The target is an OmpR/PhoB-type domain-containing protein from Sphingobium sp.

Target sequence: MPLKVQRGRLMVMSEPWRTFWDGREIPLFGRMESRYLSLLLRFGEVGLGAFEMLLGEDTSARAVPVHMSRLRKALIGKPVKIENIHGWGYRLKMEDNP

Starting nanobody, numbered sequentially: QVQLVESGGGSVQAGGSLRLSCAASGSTSNIDMMAWFRQAPGKGREGVAVIFGGEALNDAVKGRFTISQDNAKNTLYLQMNSLKPEDTAMYYCAALAQDGASRTSGDSSGKLYWGQGTQVTVSS

Structure prediction before any mutation:
């Protein structure tokens, strides 16, 4: 039951976790970044608890910002932004090309 | 607009097994992430296992517990083997699903939904 999520020019697949821009695979730091991106593609806005849920009990909640930083770095130069929603979570904003 | 109902809890002797179930109902078509959490008396709620995109992502309880799901029935399972008294806790099901209203143009927000919990008691 692999996952496939697409929003605009971004697409994420599972089994294995791979991320694509305009159909071409792009390097992410690791699987967690693909998972986080898939949530943002699916919902647009995602509460912090969902990202923390993926970390499990043995991982500090402080790891969420590290994964987001790595994800933002991988998206440099692309017309997308990952924005903090202070006190709540994160949002993906596609900078549309009308 | 997701409801989660856990079942299968109970009392069992150490070394025994239990299988917990979580039935999801309501707007279930977009549930890709579900999890089991537990809370022992006097402790915080802790994650046990997560299923995301059809993969079990966390190795909970050193392989004694196995998370699985039946997409046709919108049901999440937790197979609990080799139970120990320290596994005694209230077990909760959680799911990430849409909350129905978009906060941004073109999309809706993801929201965590929780069940009421089912008690597991393991005696020595």
């Amino acid at each position: 039951m692999p996952l496939k999520v697409q929003r605009g020019r971004l697409m994420v697949m599972s089994e294995p976790w791979r991320t694509f821009w305009d159909g071409r695979e792009i390097p992410l730091f690791g699987r967690m970044e693909s998972r986080y991106l898939s949530l943002l593609l699916r919902f647009g806005e995602v509460g912090l608890g969902a990202f923390e849920m993926l970390l499990g009990e043995d991982t500090s909640a402080r790891a969420v910002p590290v994964h987001m930083s790595r994800l933002r770095k991988a998206l440099i130069g692309k017309p997308v932004k990952i924005e903090n929603i202070h006190g709540w979570g994160y949002r993906l904003k596609m900078e549309d090309n009308p | 607009q997701v409801q989660l109902v856990e079942s299968g809890g109970g009392s069992v002797q150490a070394g025994g097994s239990l299988r917990l179930s979580c039935a999801a109902s309501g707007s279930t078509s977009n549930i890709d992430m579900m999890a089991w959490f537990r809370q022992a008396p006097g402790k915080g709620r802790e994650g046990v296992a997560v299923i995301f995109g059809g993969e079990a992502l966390n190795d909970a309880v050193k392989g004694r517990f196995t998370i699985s799901q039946d997409n046709a029935k919108n049901t999440l399972y937790l197979q609990m083997n080799s139970l120990k008294p320290e596994d005694t806790a209230m077990y909760y099901c959680a799911a990430l699903a849409q909350d129905g209203a978009s906060r941004t143009s073109g999309d809706s927000s993801g929201k965590l939904y929780w069940g009421q919990g089912t008690q597991v008691t393991v005696s020595s």

All structures and effects come from comparing computer predictions, not from measurements.

## Mutant 1

Problem: The nanobody's G54, in CDR2, grazes target M1 and E15, while D107, in CDR3, forms a salt bridge with target R7. What does G54S+D107W do?

Solution: Predicted binding is about the same, so the starting nanobody remains the working design. S54 rests against target E15, and W107 against R7, F43, G44 and L92. New packing may offset the lost salt bridge.

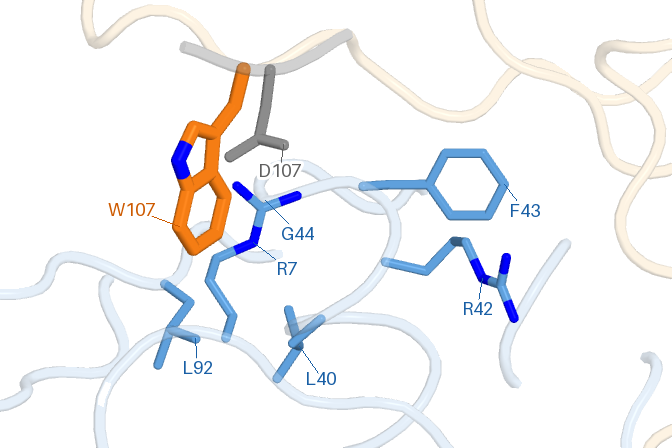
D107W near target R7, F43, G44 and L92, with the old side chain gray, the new one orange and the target blue. In every panel, a dashed line is a polar contact in that particular model; the text counts only contacts that most of the models share.

## Mutant 2

Problem: E55, in CDR2, hydrogen-bonds to target W17 but lies near the like-charged E15. How does E55R fare?

Solution: The modelled interaction hardly changes. R55 finds no lasting partner, so relief from repulsion may just balance the lost hydrogen bond.

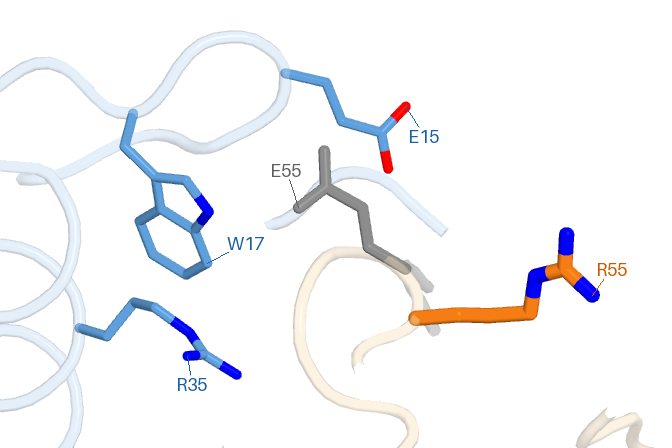
E55R near target E15, W17 and R35.

## Mutant 3

Problem: D32, in CDR1, forms a salt bridge with target R42. What comes of the longer acid in D32E?

Solution: Predicted binding holds level. E32 keeps the bridge and also touches target F43, suggesting that either acid serves.

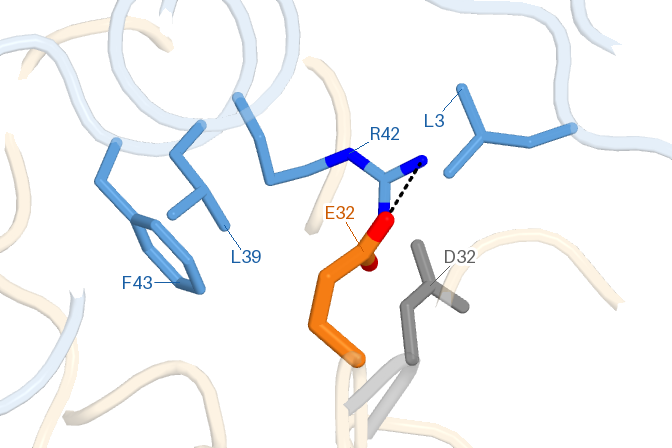
D32E near target R42 and F43.

## Mutant 4

Problem: In CDR2, G53 skims target M1, P2, L3, S14 and E15, and L57 lies against target R35. What follows from G53S+L57E?

Solution: There is no clear predicted gain or loss. S53 meets target L3, while E57 touches target L55 and forms salt bridges with R31 and R35. Exposed charge pairs may add little because water competes for them.

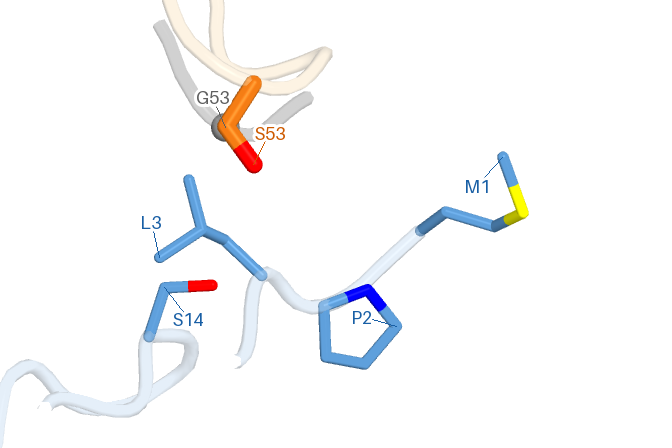
G53S near target M1, P2, L3 and S14.

## Mutant 5

Problem: G110, in CDR3, makes only slight contact with target F43 and E45. What happens with G110L?

Solution: It is predicted to impair binding and is dropped. The nanobody cannot be placed reliably, so the cause is uncertain; leucine may be too bulky here.

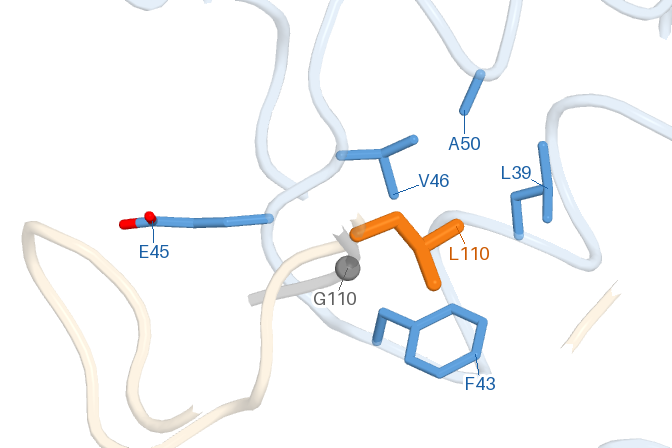
G110L near target F43, E45 and V46.

## Mutant 6

Problem: G53 sits lightly against the target's N-terminus, S14 and E15. How does G53R affect binding?

Solution: The modelled interaction gets weaker, and its geometry is uncertain. Serine was tolerated in mutant 4, so the space may admit only small residues.

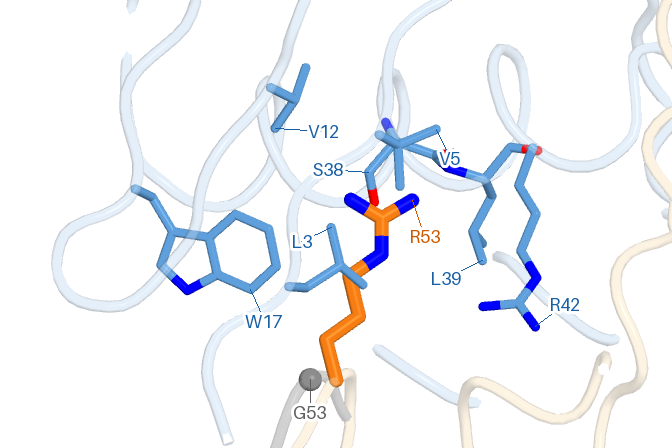
G53R laid onto the working design's pose, near target L3, W17 and R42.

## Mutant 7

Problem: F52, in CDR2, nestles among target L3, W17, R35, L39 and L54, and E55 hydrogen-bonds to W17. What does F52I+E55L bring?

Solution: A predicted loss, with no dependable binding arrangement. Since E55 was replaceable in mutant 2, losing the aromatic ring is the likelier cause, though this pair cannot establish it.

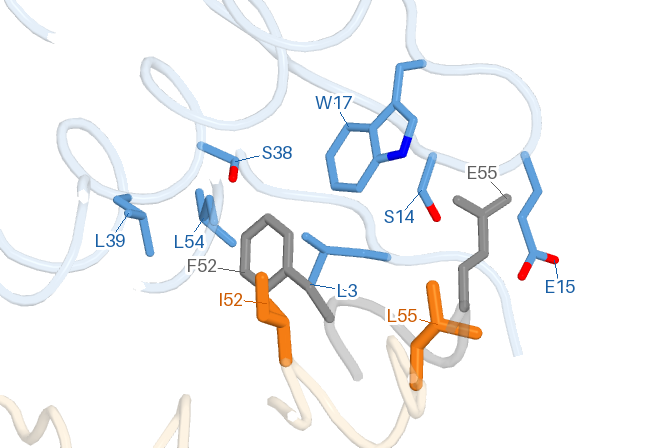
F52I+E55L near target L3, E15, W17, L39 and L54.

## Mutant 8

Problem: G54 only brushes target M1 and E15. What is the effect of G54T?

Solution: Predicted binding stays much as it was. Like serine, threonine leans on target E15, a contact that seems to add little.

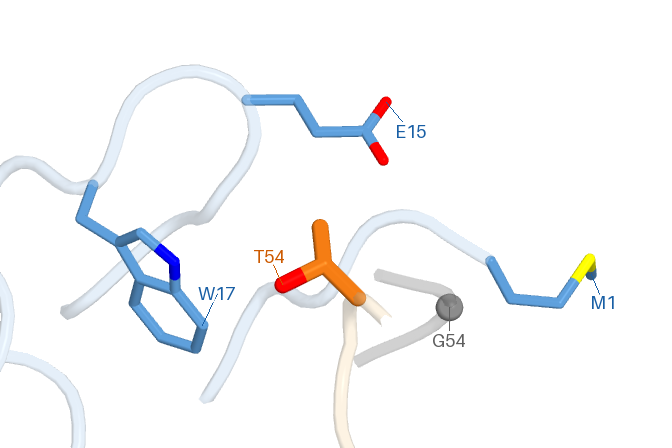
G54T near target M1, E15 and W17.

## Mutant 9

Problem: L96, in CDR3, sits against target F43 and A50. How does the aromatic substitution L96F compare?

Solution: The modelled interaction is essentially unchanged. F96 keeps both contacts and reaches target L39, so this nonpolar patch apparently accepts either hydrophobic side chain.

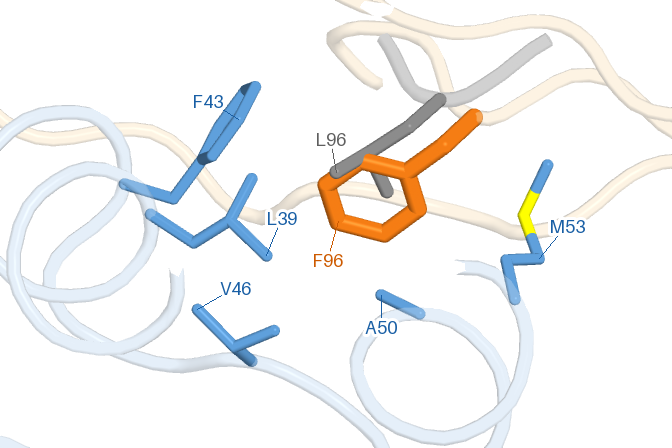
L96F near target L39, F43 and A50.

## Mutant 10

Problem: L96 covers target F43 and A50, and D107 pairs with target R7. What results from L96R+D107V?

Solution: Predicted binding is much weaker, and no trustworthy complex emerges. Burying arginine's charge in a nonpolar patch is a plausible cause, but D107V may contribute.

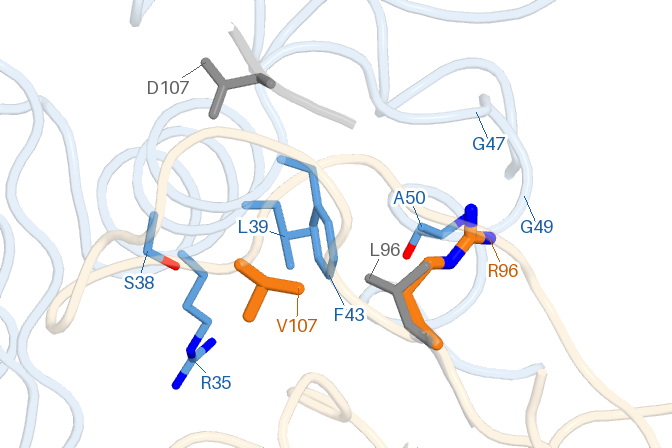
L96R+D107V laid onto the working design's pose, near target L39, F43 and A50.

## Mutant 11

Problem: S109, in CDR3, scarcely reaches target F43 and E45. What does S109R change?

Solution: The modelled interaction gets stronger, and this mutant becomes the working design. R109 forms a salt bridge with target E45 and lies against W88. Its length and positive charge probably suit an acid beside an aromatic ring.

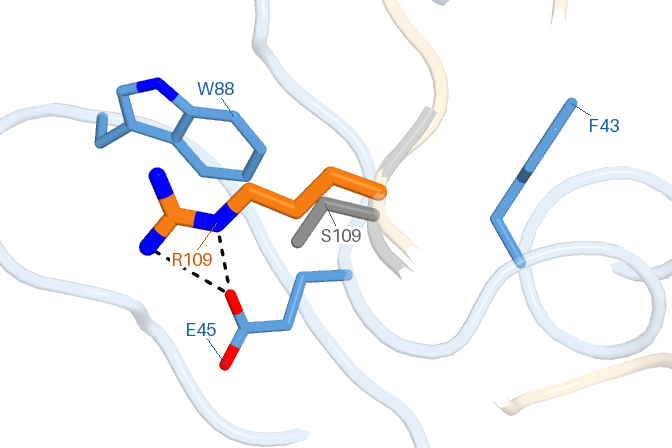
S109R near target F43, E45 and W88.

## Mutant 12

Problem: In CDR3, S105 grazes target L41 and R42, while L112 rests on target G49 and M53. How does S105D+L112I perform?

Solution: The pair is predicted to improve binding, and both substitutions join the working design. D105 has no persistent target contact, I112 keeps leucine's partners, and a salt bridge appears between nanobody R38 and target E57. The contacts do not clearly explain the gain, and neither substitution can be credited alone.

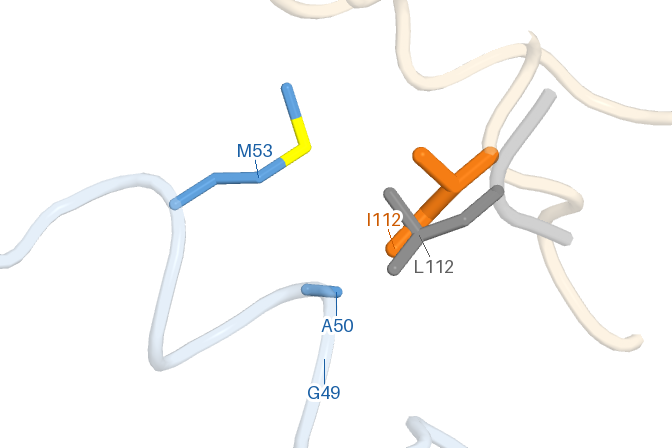
L112I near target G49, A50 and M53.

## Mutant 13

Problem: M33, in CDR1, touches target L39, M53 and L54 in the working design. What happens with M33I?

Solution: Predicted binding is weaker, so methionine stays. I33 touches the same residues, while contacts elsewhere shift and the bridge to target E57 disappears. Flexible methionine may fit this surface better than branched isoleucine.

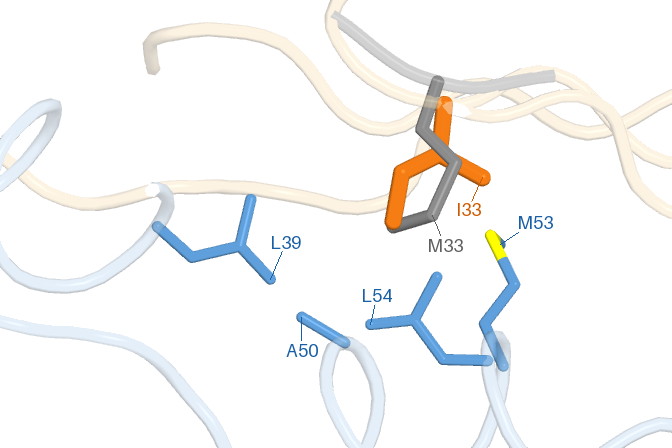
M33I near target L39, M53 and L54.

## Mutant 14

Problem: The nanobody's D105 has no regular partner on the target. What does D105W do?

Solution: The modelled interaction gets weaker, and D105 is retained. W105 packs against target R7, G44, L92 and M94 and hydrogen-bonds to the backbone of L41. However, nanobody D107 and R38 lose their salt bridges to target R7 and E57, which may outweigh the added packing.

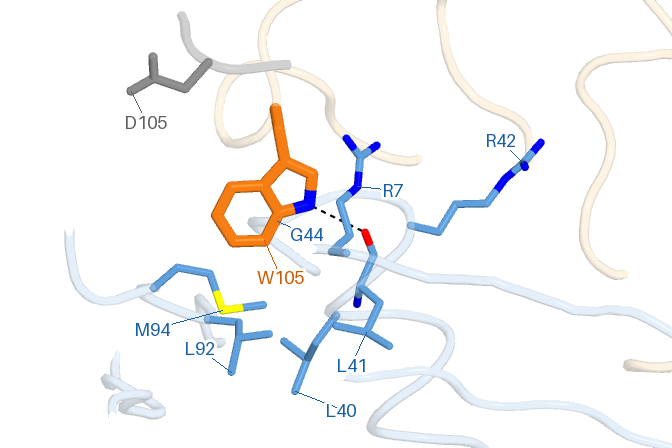
D105W near target R7, L41, G44, L92 and M94.

## Mutant 15

Problem: The ring of F52 contacts target L3, W17, R35, L39 and L54. How does F52V fare?

Solution: The predicted loss is large. The nanobody shifts, V52 merely brushes target R42, and nanobody G53 and G54 lose backbone hydrogen bonds to target S14 and M1. Together with mutant 7, this suggests that the ring anchors CDR2 in a way smaller aliphatic residues cannot.

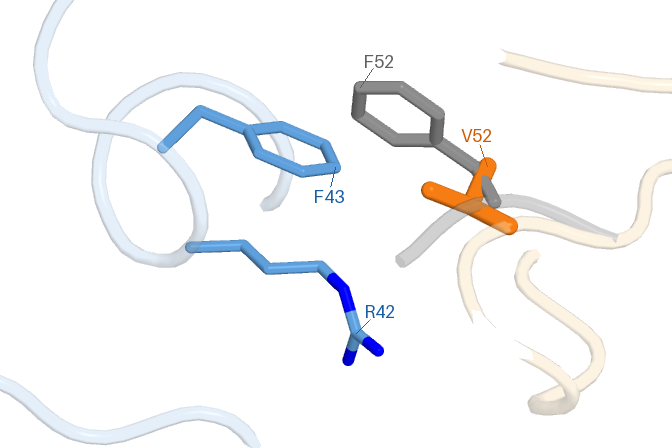
F52V, with the previous nanobody laid onto the new pose, near target R42 and F43.

## Mutant 16

Problem: G110 still only skims target F43 and E45. What comes of G110P?

Solution: Predicted binding is stronger, and P110 enters the working design. It packs against target F43, although nanobody L96 loses that contact. Both the attraction of nanobody R38 to target E57 and the repulsion from nanobody E46 disappear. Compact proline may fit where leucine did not, and may also stiffen CDR3.

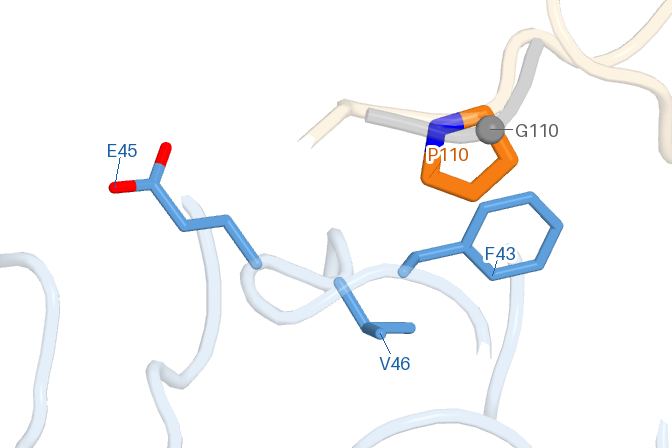
G110P near target F43, E45 and V46.

## Mutant 17

Problem: D32 pairs with target R42 and touches F43, while E55 now hydrogen-bonds to target W17 and forms a salt bridge with R35. What is the effect of D32E+E55T?

Solution: Predicted binding barely moves, and the working design stands. E32 preserves the bridge, T55 has no stable contact, and the backbone hydrogen bonds of nanobody G53 and G54 are lost. As in mutant 2, E55 appears dispensable.

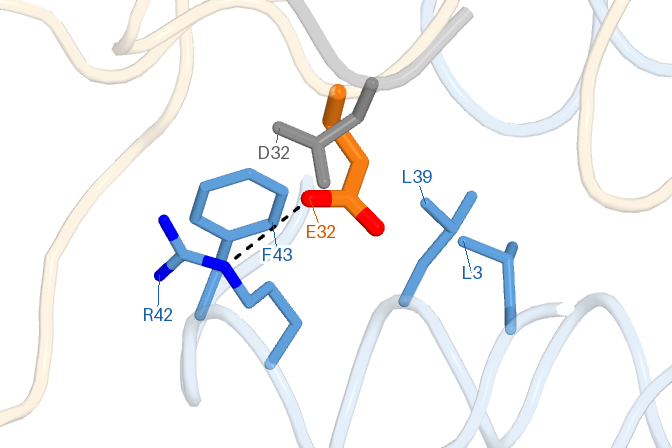
D32E near target R42 and F43.

## What this target wants

The best design is mutant 16, carrying S105D+S109R+G110P+L112I. Its interface is modelled with confidence, and its predicted binding is much stronger than that of the starting nanobody.

Final sequence: QVQLVESGGGSVQAGGSLRLSCAASGSTSNIDMMAWFRQAPGKGREGVAVIFGGEALNDAVKGRFTISQDNAKNTLYLQMNSLKPEDTAMYYCAALAQDGASRTDGDSRPKIYWGQGTQVTVSS

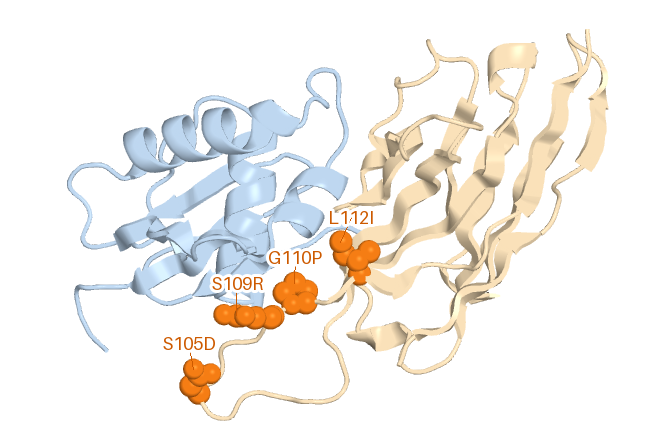
The final complex, with the target pale blue, the nanobody pale orange and the substituted side chains as orange spheres.

The predictions favor a hydrophobic center. Nanobody F52 supplies an aromatic ring among target L3, W17, R35, L39 and L54, while nanobody M33, F37, L96 and I112 gather around target M53. Methionine is preferred to isoleucine at position 33, and position 96 accepts leucine or phenylalanine.

In CDR3, the predictions favor arginine at 109 against target E45 and W88, proline at 110 against target F43, and D105 with I112, tested only as a pair. In CDR1, either acid at 32 pairs with target R42. Nanobody positions 54, 55 and 57 tolerate the polar substitutions tried, without a predicted gain.

The predictions argue against smaller aliphatic residues at nanobody position 52, arginine at 53, tryptophan at 105, leucine at 110 and probably a buried charge at 96. Added contacts alone do not ensure stronger predicted binding, especially when they displace existing salt bridges.